How does a binder grip a surface where greasy side chains sit among charged ones? This largely helical site, on a DjlA N-terminal domain-containing co-chaperone protein from Magnetospira sp., mixes leucine, valine and alanine with glutamate, aspartate and arginine. Covering nonpolar groups is generally favorable, while taking water away from a charge has a cost.

The target sequence is: MFLGRLNQPQKASFLAMAQKVILADGRVEESEKQLLNRRIAEMGGDIRSPAEEVYGDSNTEIFEDRSAQIIALMELYALVYADSDGDPQELAMLGPLVRDWGIEESACREIETWAALRSDDLAVGEALLESLSQ

The starting binder is a nanobody (VHH): EVQLVESGGGLVQPGGSLRLSCAASGYTSGIVQTGWYRQAPGKGREFVAAIFSSGLTLYADSVKGRFTISRDNSKNTVYLQMNSLRAEDTAVYYCAAVVKEDRPTQYWGQGTQVTVSS

Here is the predicted structure of the unmutated complex.
Amino acid sequence: MFLGRLNQPQKASFLAMAQKVILADGRVEESEKQLLNRRIAEMGGDIRSPAEEVYGDSNTEIFEDRSAQIIALMELYALVYADSDGDPQELAMLGPLVRDWGIEESACREIETWAALRSDDLAVGEALLESLSQ
Amino acid sequence: EVQLVESGGGLVQPGGSLRLSCAASGYTSGIVQTGWYRQAPGKGREFVAAIFSSGLTLYADSVKGRFTISRDNSKNTVYLQMNSLRAEDTAVYYCAAVVKEDRPTQYWGQGTQVTVSS
């Protein structure tokens, strides 16, 4: 619901991050492909992830503003809960992003709460994004 | 395992004020968020305000500037101060707490009626 606010390079790198999350346990199911396709459609369709980011380090540096970083985390936490209802292996994949962007542990808890319980609630999501981007 | 008891609802004139309370009991050490939702007749339940254990507060746009959420940790109680009440604020107000052990789980109170009418 917030992915449209990313620029095109950020969308491509976000897709790589999302694919890494899906691959965390070594399994890719048809339902996971559909979750990814929904994110691609939200981003305007024809988005391609760089292979070097899927199988290597994420490109965290192009998320220069806090807003883009929070959008990426909110959407990745929402993906983890939609995909696996909070699988620890998938949640662990978010750790490097949290560290690279310097996101506090309390903010991750707040994002996770939204993702697990209210990821379809635009009003809560908007309020959270605004609060954490300051 | 968390029980929530709302109080403070009632009848008030437009422009008036009420303070709702949500007292939590049971497994309160695991609460990471407490908030308020409301439901008017014939409508869905909508978000009003929340306060996180970190102290972060969130408000719906419709209540910003009029409602204030706060917490008294010594009483395990969260308050919603509602000022400048309007007819559209009429609803059953529900307290909700989120507890996290493995993953977030939400618990609800029974609700308290707020009626804004002349």
């Amino acid at each position: 619901m917030f992915l449209g606010r990313l620029n095109q390079p950020q969308k491509a790198s976000f897709l790589a991050m999302a694919q890494k999350v899906i691959l965390a346990d070594g399994r890719v199911e048809e339902s996971e492909k559909q979750l990814l396709n929904r994110r691609i459609a939200e981003m305007g369709g024809d988005i391609r992830s760089p292979a070097e980011e899927v199988y290597g380090d994420s490109n965290t540096e192009i998320f220069e503003d806090r807003s883009a970083q929070i959008i990426a985390l909110m959407e990745l936490y929402a993906l983890v809960y939609a995909d696996s209802d909070g699988d620890p292996q998938e949640l662990a994949m978010l750790g490097p992003l949290v560290r690279d962007w310097g996101i506090e542990e309390s903010a991750c808890r707040e994002i996770e709460t939204w993702a697990a319980l209210r990821s379809d609630d635009l009003a809560v999501g908007e309020a959270l994004l605004e609060s954490l981007s300051q | 395992e968390v029980q929530l008891v709302e109080s403070g609802g009632g009848l008030v004139q437009p422009g008036g004020s009420l303070r709702l309370s949500c007292a939590a009991s049971g497994y309160t050490s695991g609460i990471v968020q407490t908030g308020w939702y409301r439901q008017a007749p014939g409508k869905g339940r909508e978000f009003v305000a929340a306060i996180f254990s970190s102290g972060l507060t969130l408000y719906a746009d419709s209540v910003k500037g009029r409602f204030t959420i706060s917490r008294d940790n010594s009483k395990n109680t969260v308050y919603l101060q509602m000022n400048s009440l309007r007819a559209e604020d009429t609803a059953v107000y529900y307290c909700a707490a989120v507890v996290k052990e493995d993953r977030p789980t939400q618990y609800w109170g029974q609700g308290t009626q707020v009626t804004v009418s002349s």

Residues are numbered sequentially along each chain, without an antibody numbering scheme. Every structure and binding outcome here is computed rather than measured.

In the starting model, the binder's CDR2 loop places F52 and L56 against target E110, to which binder S54 forms a hydrogen bond, and lays L58 on target A127 and L128. In CDR3, V98 and P104 cover target T113 and L117, while R103 pairs with target D85. Binder Q33 and Y37 hydrogen-bond to target R118. Each mutant is made from the best binder so far, the incumbent, and compared with it.

Problem: What change in predicted affinity results from Q33->M/F52->D/L58->M?

Solution: Predicted affinity falls sharply, and the starting design remains the incumbent. The mutant has no reliable pose to set against the old contacts of Q33 with target R118, F52 with target E110, and L58 with target A127 and L128. Aspartate may repel E110, and methionine is a poor hydrogen-bonding substitute for glutamine, but the effects cannot be separated.

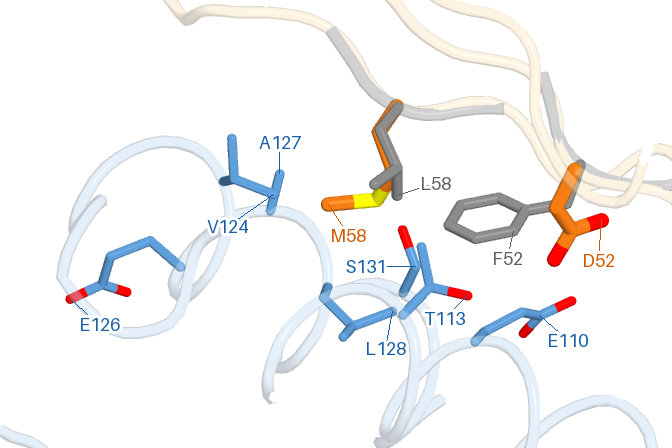
L58->M and F52->D are laid onto the incumbent's pose near target E110, A127 and L128, with old side chains gray, new ones orange and target residues blue. In every panel, a dashed line is a polar contact in that particular model; some don't hold up in repeat predictions, and the text doesn't count them.

Problem: If we introduce F52->R, should we expect the binder to improve?

Solution: No, expect a decline, so F52 stays. Its ring rests against target E110, and although arginine could in principle pair with that glutamate, the mutant cannot be placed with confidence. A broad, flat side chain may matter more here than an opposite charge.

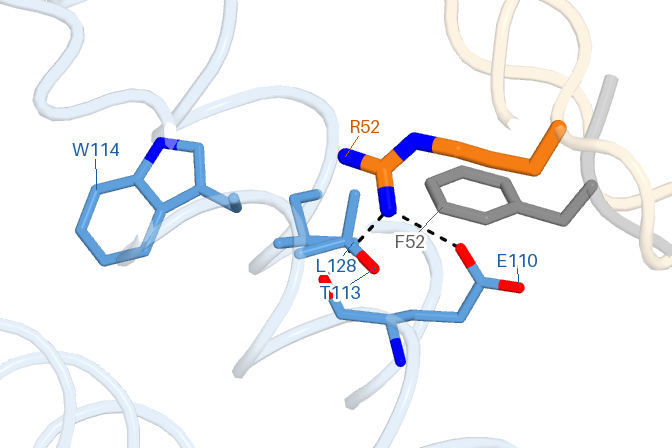
F52->R is shown with target E110, T113, W114 and L128.

Problem: Should I expect P104->D to boost binding?

Solution: No, expect a steep decline, and the mutation is dropped. P104 nestles against target Y81, T113, A116 and L117, whereas the aspartate mutant finds no convincing position. Burying a carboxylate on this uncharged patch, near target D85 and E112, is probably costly.

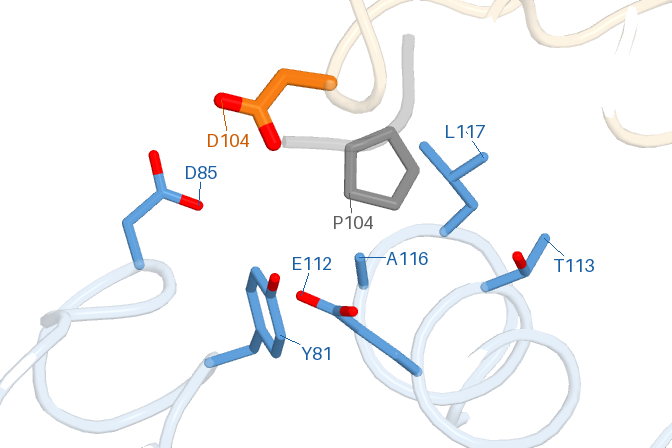
P104->D is overlaid on the incumbent's pose among target Y81, D85, E112, T113, A116 and L117.

Problem: How does predicted affinity respond to F52->M?

Solution: Predicted affinity falls, and the incumbent stands. The packing of F52 on target E110 gives way to an uncertain binding arrangement. Methionine is nonpolar but flexible, which suggests that greasiness alone cannot replace a rigid ring.

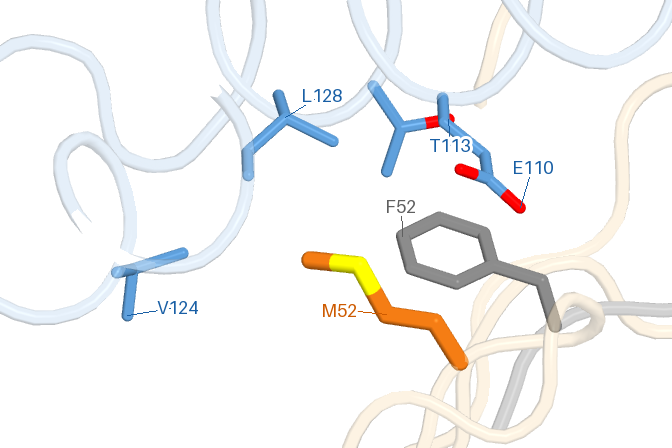
F52->M appears beside target E110, T113, V124 and L128.

Problem: If we introduce V98->I, should we expect an improvement?

Solution: No, expect no meaningful change, so valine is retained. Both side chains lie against target T113 and L117. The extra carbon of isoleucine seems to be tolerated in this design, but it reaches no new partner.

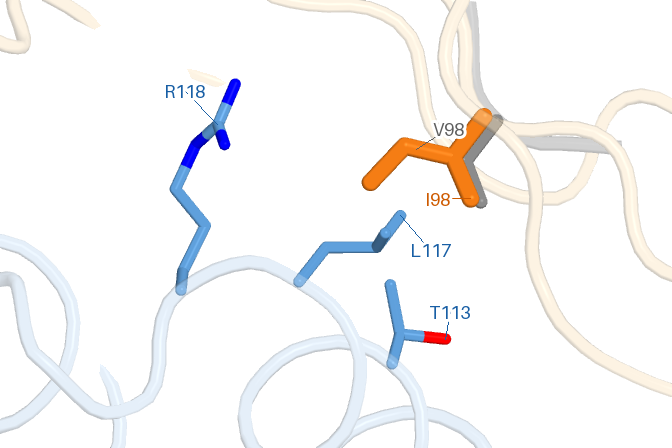
V98->I is shown with target T113, L117 and R118.

Problem: Should I expect F52->L/S54->N/L56->G to boost binding?

Solution: No, expect a decline, and none is kept. L52 still meets target E110, but N54 trades the serine's hydrogen bond to E110 for a glancing touch on target S106. G56 gives up the leucine's packing on target E110 and S131. Elsewhere, binder L58 loses its packing on target L128, as does binder R103 on target D85. Thinner coverage of E110 is a plausible cause, though no single mutation can be blamed.

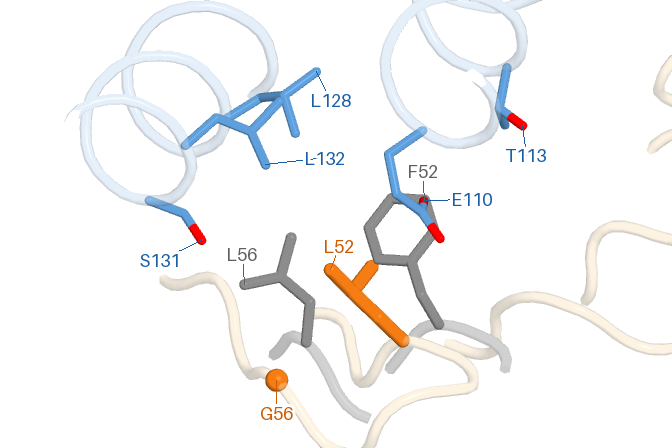
L56->G and F52->L are drawn near target E110, L128 and S131.

Problem: What happens to predicted affinity with L56->F?

Solution: Predicted affinity drops steeply, so leucine stays. L56 fits against target E110 and S131, while the phenylalanine mutant has no dependable pose. The ring may be too bulky, or the wrong shape, for this space.

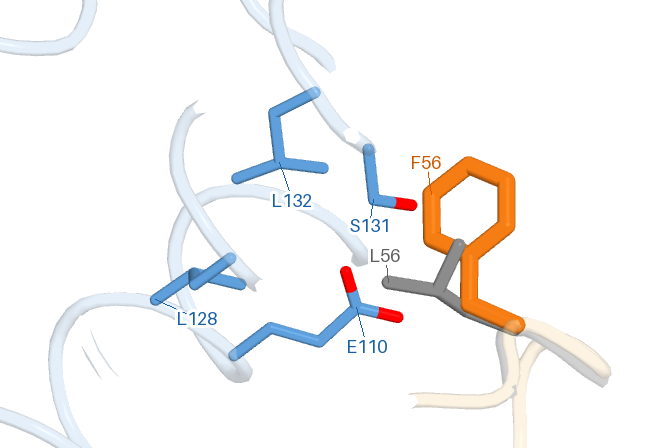
L56->F appears with target E110, L128, S131 and L132.

Problem: If we introduce S29->P/K100->H/Q106->R, should we expect the binder to improve?

Solution: Yes, improvement is expected, and this mutant becomes the incumbent. H100 packs against target E112, which K100 only grazes. R106 settles onto target L117, where Q106 merely brushes L117 and R118. Binder F52 also gains contact with target T113. Neither serine nor proline at binder position 29 has a lasting contact, although proline could stiffen CDR1. Closer CDR3 packing may explain the gain, but the credit belongs to the mutations as a set.

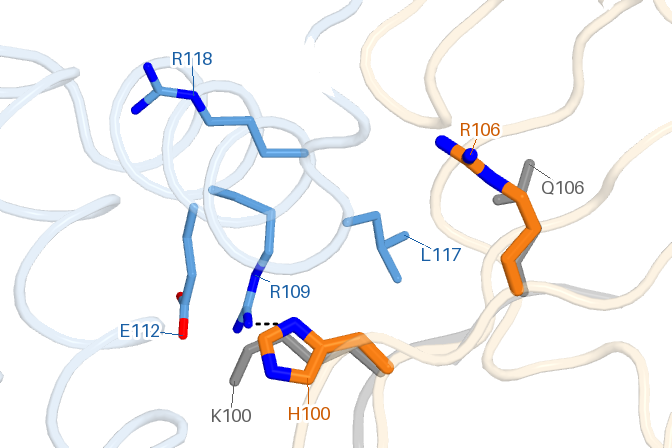
Q106->R and K100->H are shown with target R109, E112, L117 and R118.

Problem: Should I expect V98->I to boost binding in this new incumbent?

Solution: No, expect a decline, and valine again stays. I98 keeps the contacts with target T113 and L117, but binder R103 stops packing on target D85, and binder P104 leaves target Y81. The larger side chain may nudge the altered CDR3 out of place. A mutation that is neutral in one design can be costly in another.

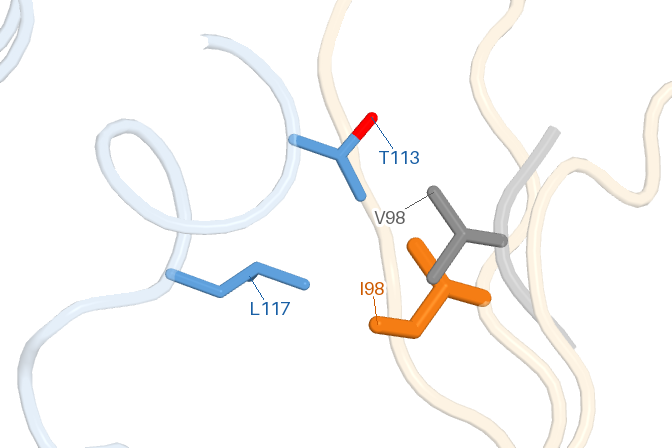
V98->I is drawn against target T113 and L117.

Problem: What change in predicted affinity follows F52->L?

Solution: Predicted affinity falls sharply, and the incumbent is unchanged. F52 now spans target E110 and T113, and with leucine the complex is no longer confidently modelled. Together with the arginine and methionine results, this points to a need for the ring's size and flatness.

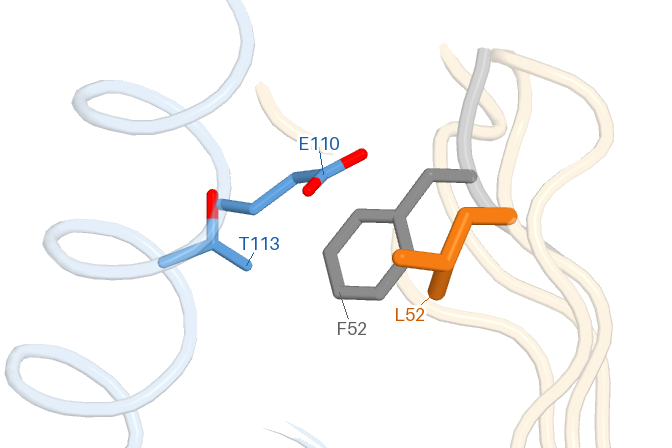
F52->L is shown beside target E110 and T113.

Problem: If we introduce V32->H, should we expect a better binder?

Solution: No, expect a large decline, so V32 remains. Valine only skims target T113, whereas histidine leans on target R109, and binder F52 loses its contact with T113. The larger CDR1 residue may gain its own contact at the expense of a more useful one.

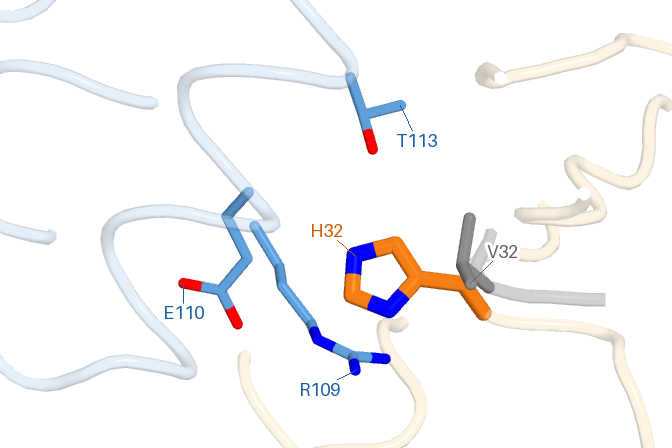
V32->H appears with target R109, E110 and T113.

Problem: Should I expect S54->K/V98->I/H100->Q to strengthen binding?

Solution: No, expect a severe decline, and the set is discarded. In the incumbent, S54 hydrogen-bonds to target E110, V98 covers target T113 and L117, and H100 meets target E112. The mutant's placement is too uncertain to show what survives. V98->I is already unfavorable alone in this incumbent, so the roles of the lysine and glutamine remain open.

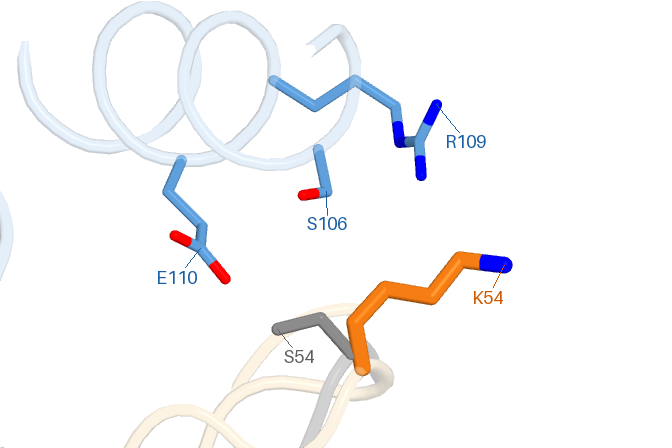
S54->K is shown near target S106, R109 and E110.

Problem: How does predicted affinity change with V32->N/F52->N/L58->I?

Solution: Predicted affinity plunges, and the incumbent holds. No trustworthy pose emerges to replace the light touch of V32 on target T113, the packing of F52 on target E110 and T113, or that of L58 on target A127 and L128. Loss of the ring is a likely contributor, given the single mutations at 52.

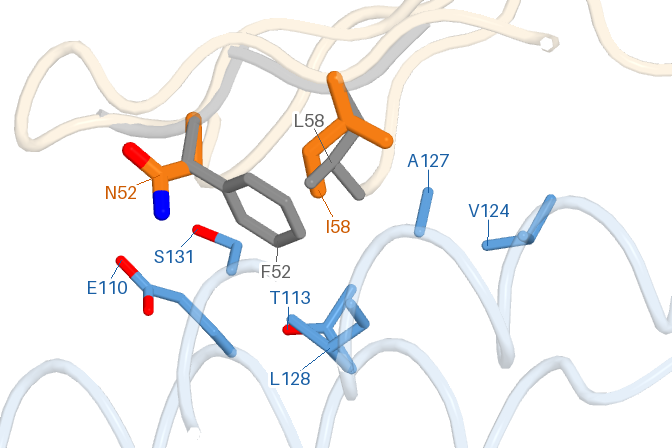
L58->I and F52->N are laid onto the incumbent's pose beside target E110, T113, A127 and L128.

Problem: If we introduce L56->Y/V98->T/T105->Y, should we expect the binder to improve?

Solution: No, expect a large decline, and nothing carries forward. Beforehand, L56 rests on target E110, V98 rests on target T113 and L117, and T105 just reaches L117. Afterward the binding geometry is unresolved. Tyrosine at 56 may share phenylalanine's difficulty there, and threonine at 98 brings a hydroxyl toward a leucine, but neither effect is isolated.

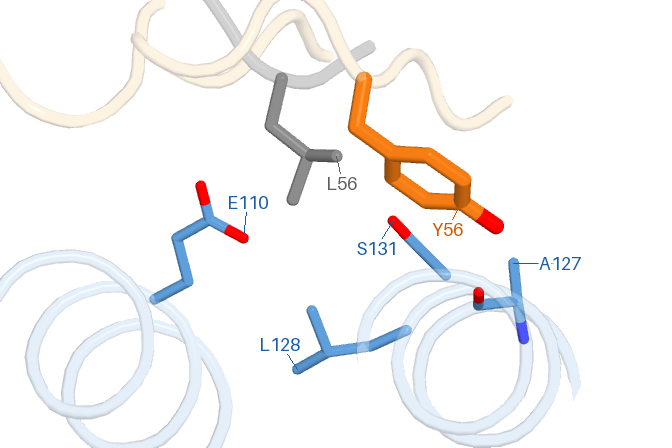
L56->Y is drawn with target E110, A127, L128 and S131.

Problem: Should I expect F52->R/L56->N/R103->H to boost binding?

Solution: No, expect a steep decline, so the incumbent stays. The mutations replace F52 and L56, which cover target E110, and R103, which forms a salt bridge with target D85 and a hydrogen bond to the backbone of target A116. Histidine, shorter and mostly neutral, is unlikely to do arginine's job, but without a credible pose the blame cannot be divided.

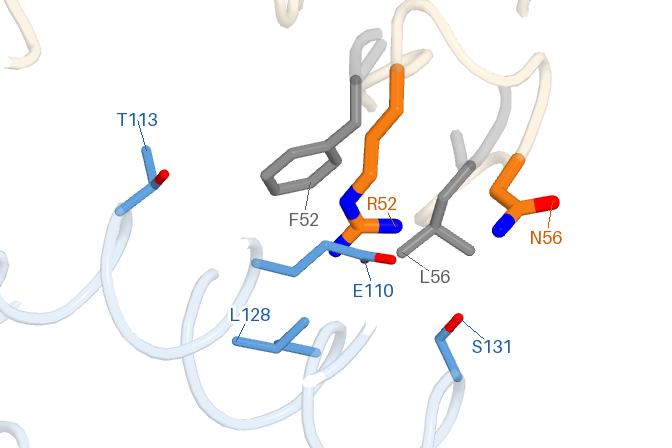
F52->R and L56->N appear near target E110, T113, L128 and S131.

Problem: What change in predicted affinity results from P104->Y?

Solution: Predicted affinity rises, and the mutant becomes the incumbent. P104 contacts target Y81, T113 and A116. Tyrosine leaves Y81, keeps T113 and A116, and both packs against and hydrogen-bonds to target E112. Binder R103 loses its packing on target D85 but retains the salt bridge. Unlike aspartate, tyrosine offers a broad, uncharged surface and a hydrogen-bond donor, which probably suits a patch with an acidic edge.

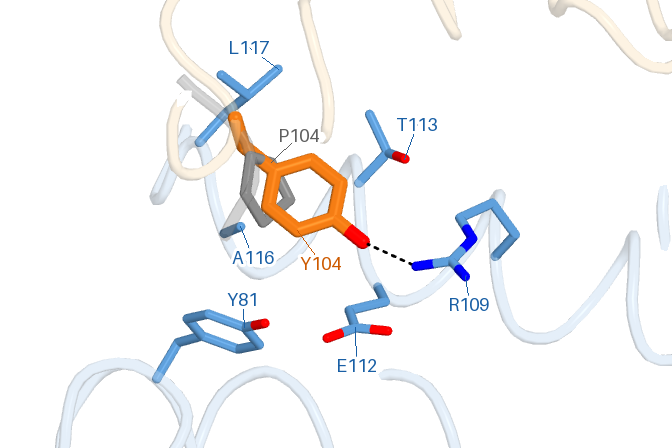
P104->Y is shown among target Y81, E112, T113 and A116.

Problem: If we introduce S53->D, should we expect an improvement?

Solution: No, expect no meaningful change, and serine is kept. Neither residue makes sustained contact with the target, which probably explains why an added negative charge is tolerated here.

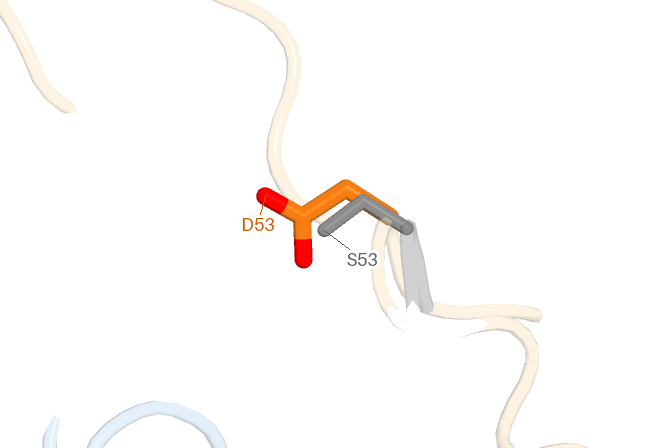
S53->D is shown with no target residue close enough to draw.

Problem: Should I expect L56->V/Y59->P/Y104->F to boost binding?

Solution: No, expect a large decline, and the incumbent is retained. The mutant has no well-defined pose. Phenylalanine lacks the hydroxyl that Y104 can offer target E112, and valine shortens the reach of L56 toward target E110. Y59 only grazes target A127, but proline there could distort the binder's backbone. Any of these may contribute.

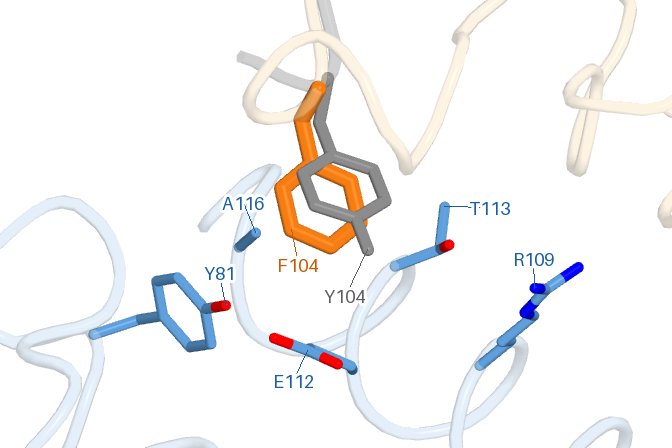
Y104->F appears with target Y81, R109, E112, T113 and A116.

The best design overall carries S29->P/K100->H/P104->Y/Q106->R. It is predicted to bind far better than the start, with moderate confidence in its modelled interface.

Its sequence is: EVQLVESGGGLVQPGGSLRLSCAASGYTPGIVQTGWYRQAPGKGREFVAAIFSSGLTLYADSVKGRFTISRDNSKNTVYLQMNSLRAEDTAVYYCAAVVHEDRYTRYWGQGTQVTVSS

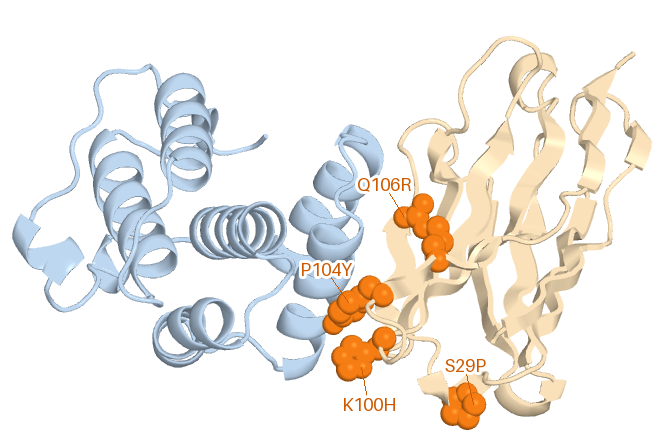
The whole final complex shows the target in pale blue and the binder in pale orange, with side chains that differ from the start as orange spheres.

What, then, does this target want from a binder? In CDR2, the predictions favor phenylalanine at 52 across target E110 and T113, and leucine at 56 beside E110. The best design also keeps a small hydrogen-bonding serine at 54 and a leucine at 58 on target A127 and L128, though neither is varied alone.

In CDR3, they favor a compact valine at 98 on target T113 and L117, and tyrosine at 104, covering target T113 and A116 while bonding to E112. Binder R103 supplies the salt bridge to target D85. H100 and R106 are favored as a set with P29. In the final model, R106 lies on target L117, and H100 packs on and hydrogen-bonds to target R109.

The unmutated framework adds F47 on target A123 and V124, and K64 paired with target E130, although binder D61 puts a like charge close to that glutamate.

The predictions argue against arginine, methionine or leucine at binder position 52, an aromatic ring at 56, histidine at 32, extra bulk at 98 and aspartate at 104. Despite the many acids on this target, they favor close-fitting side chains and well-placed hydrogen bonds over simply setting a positive charge beside E110.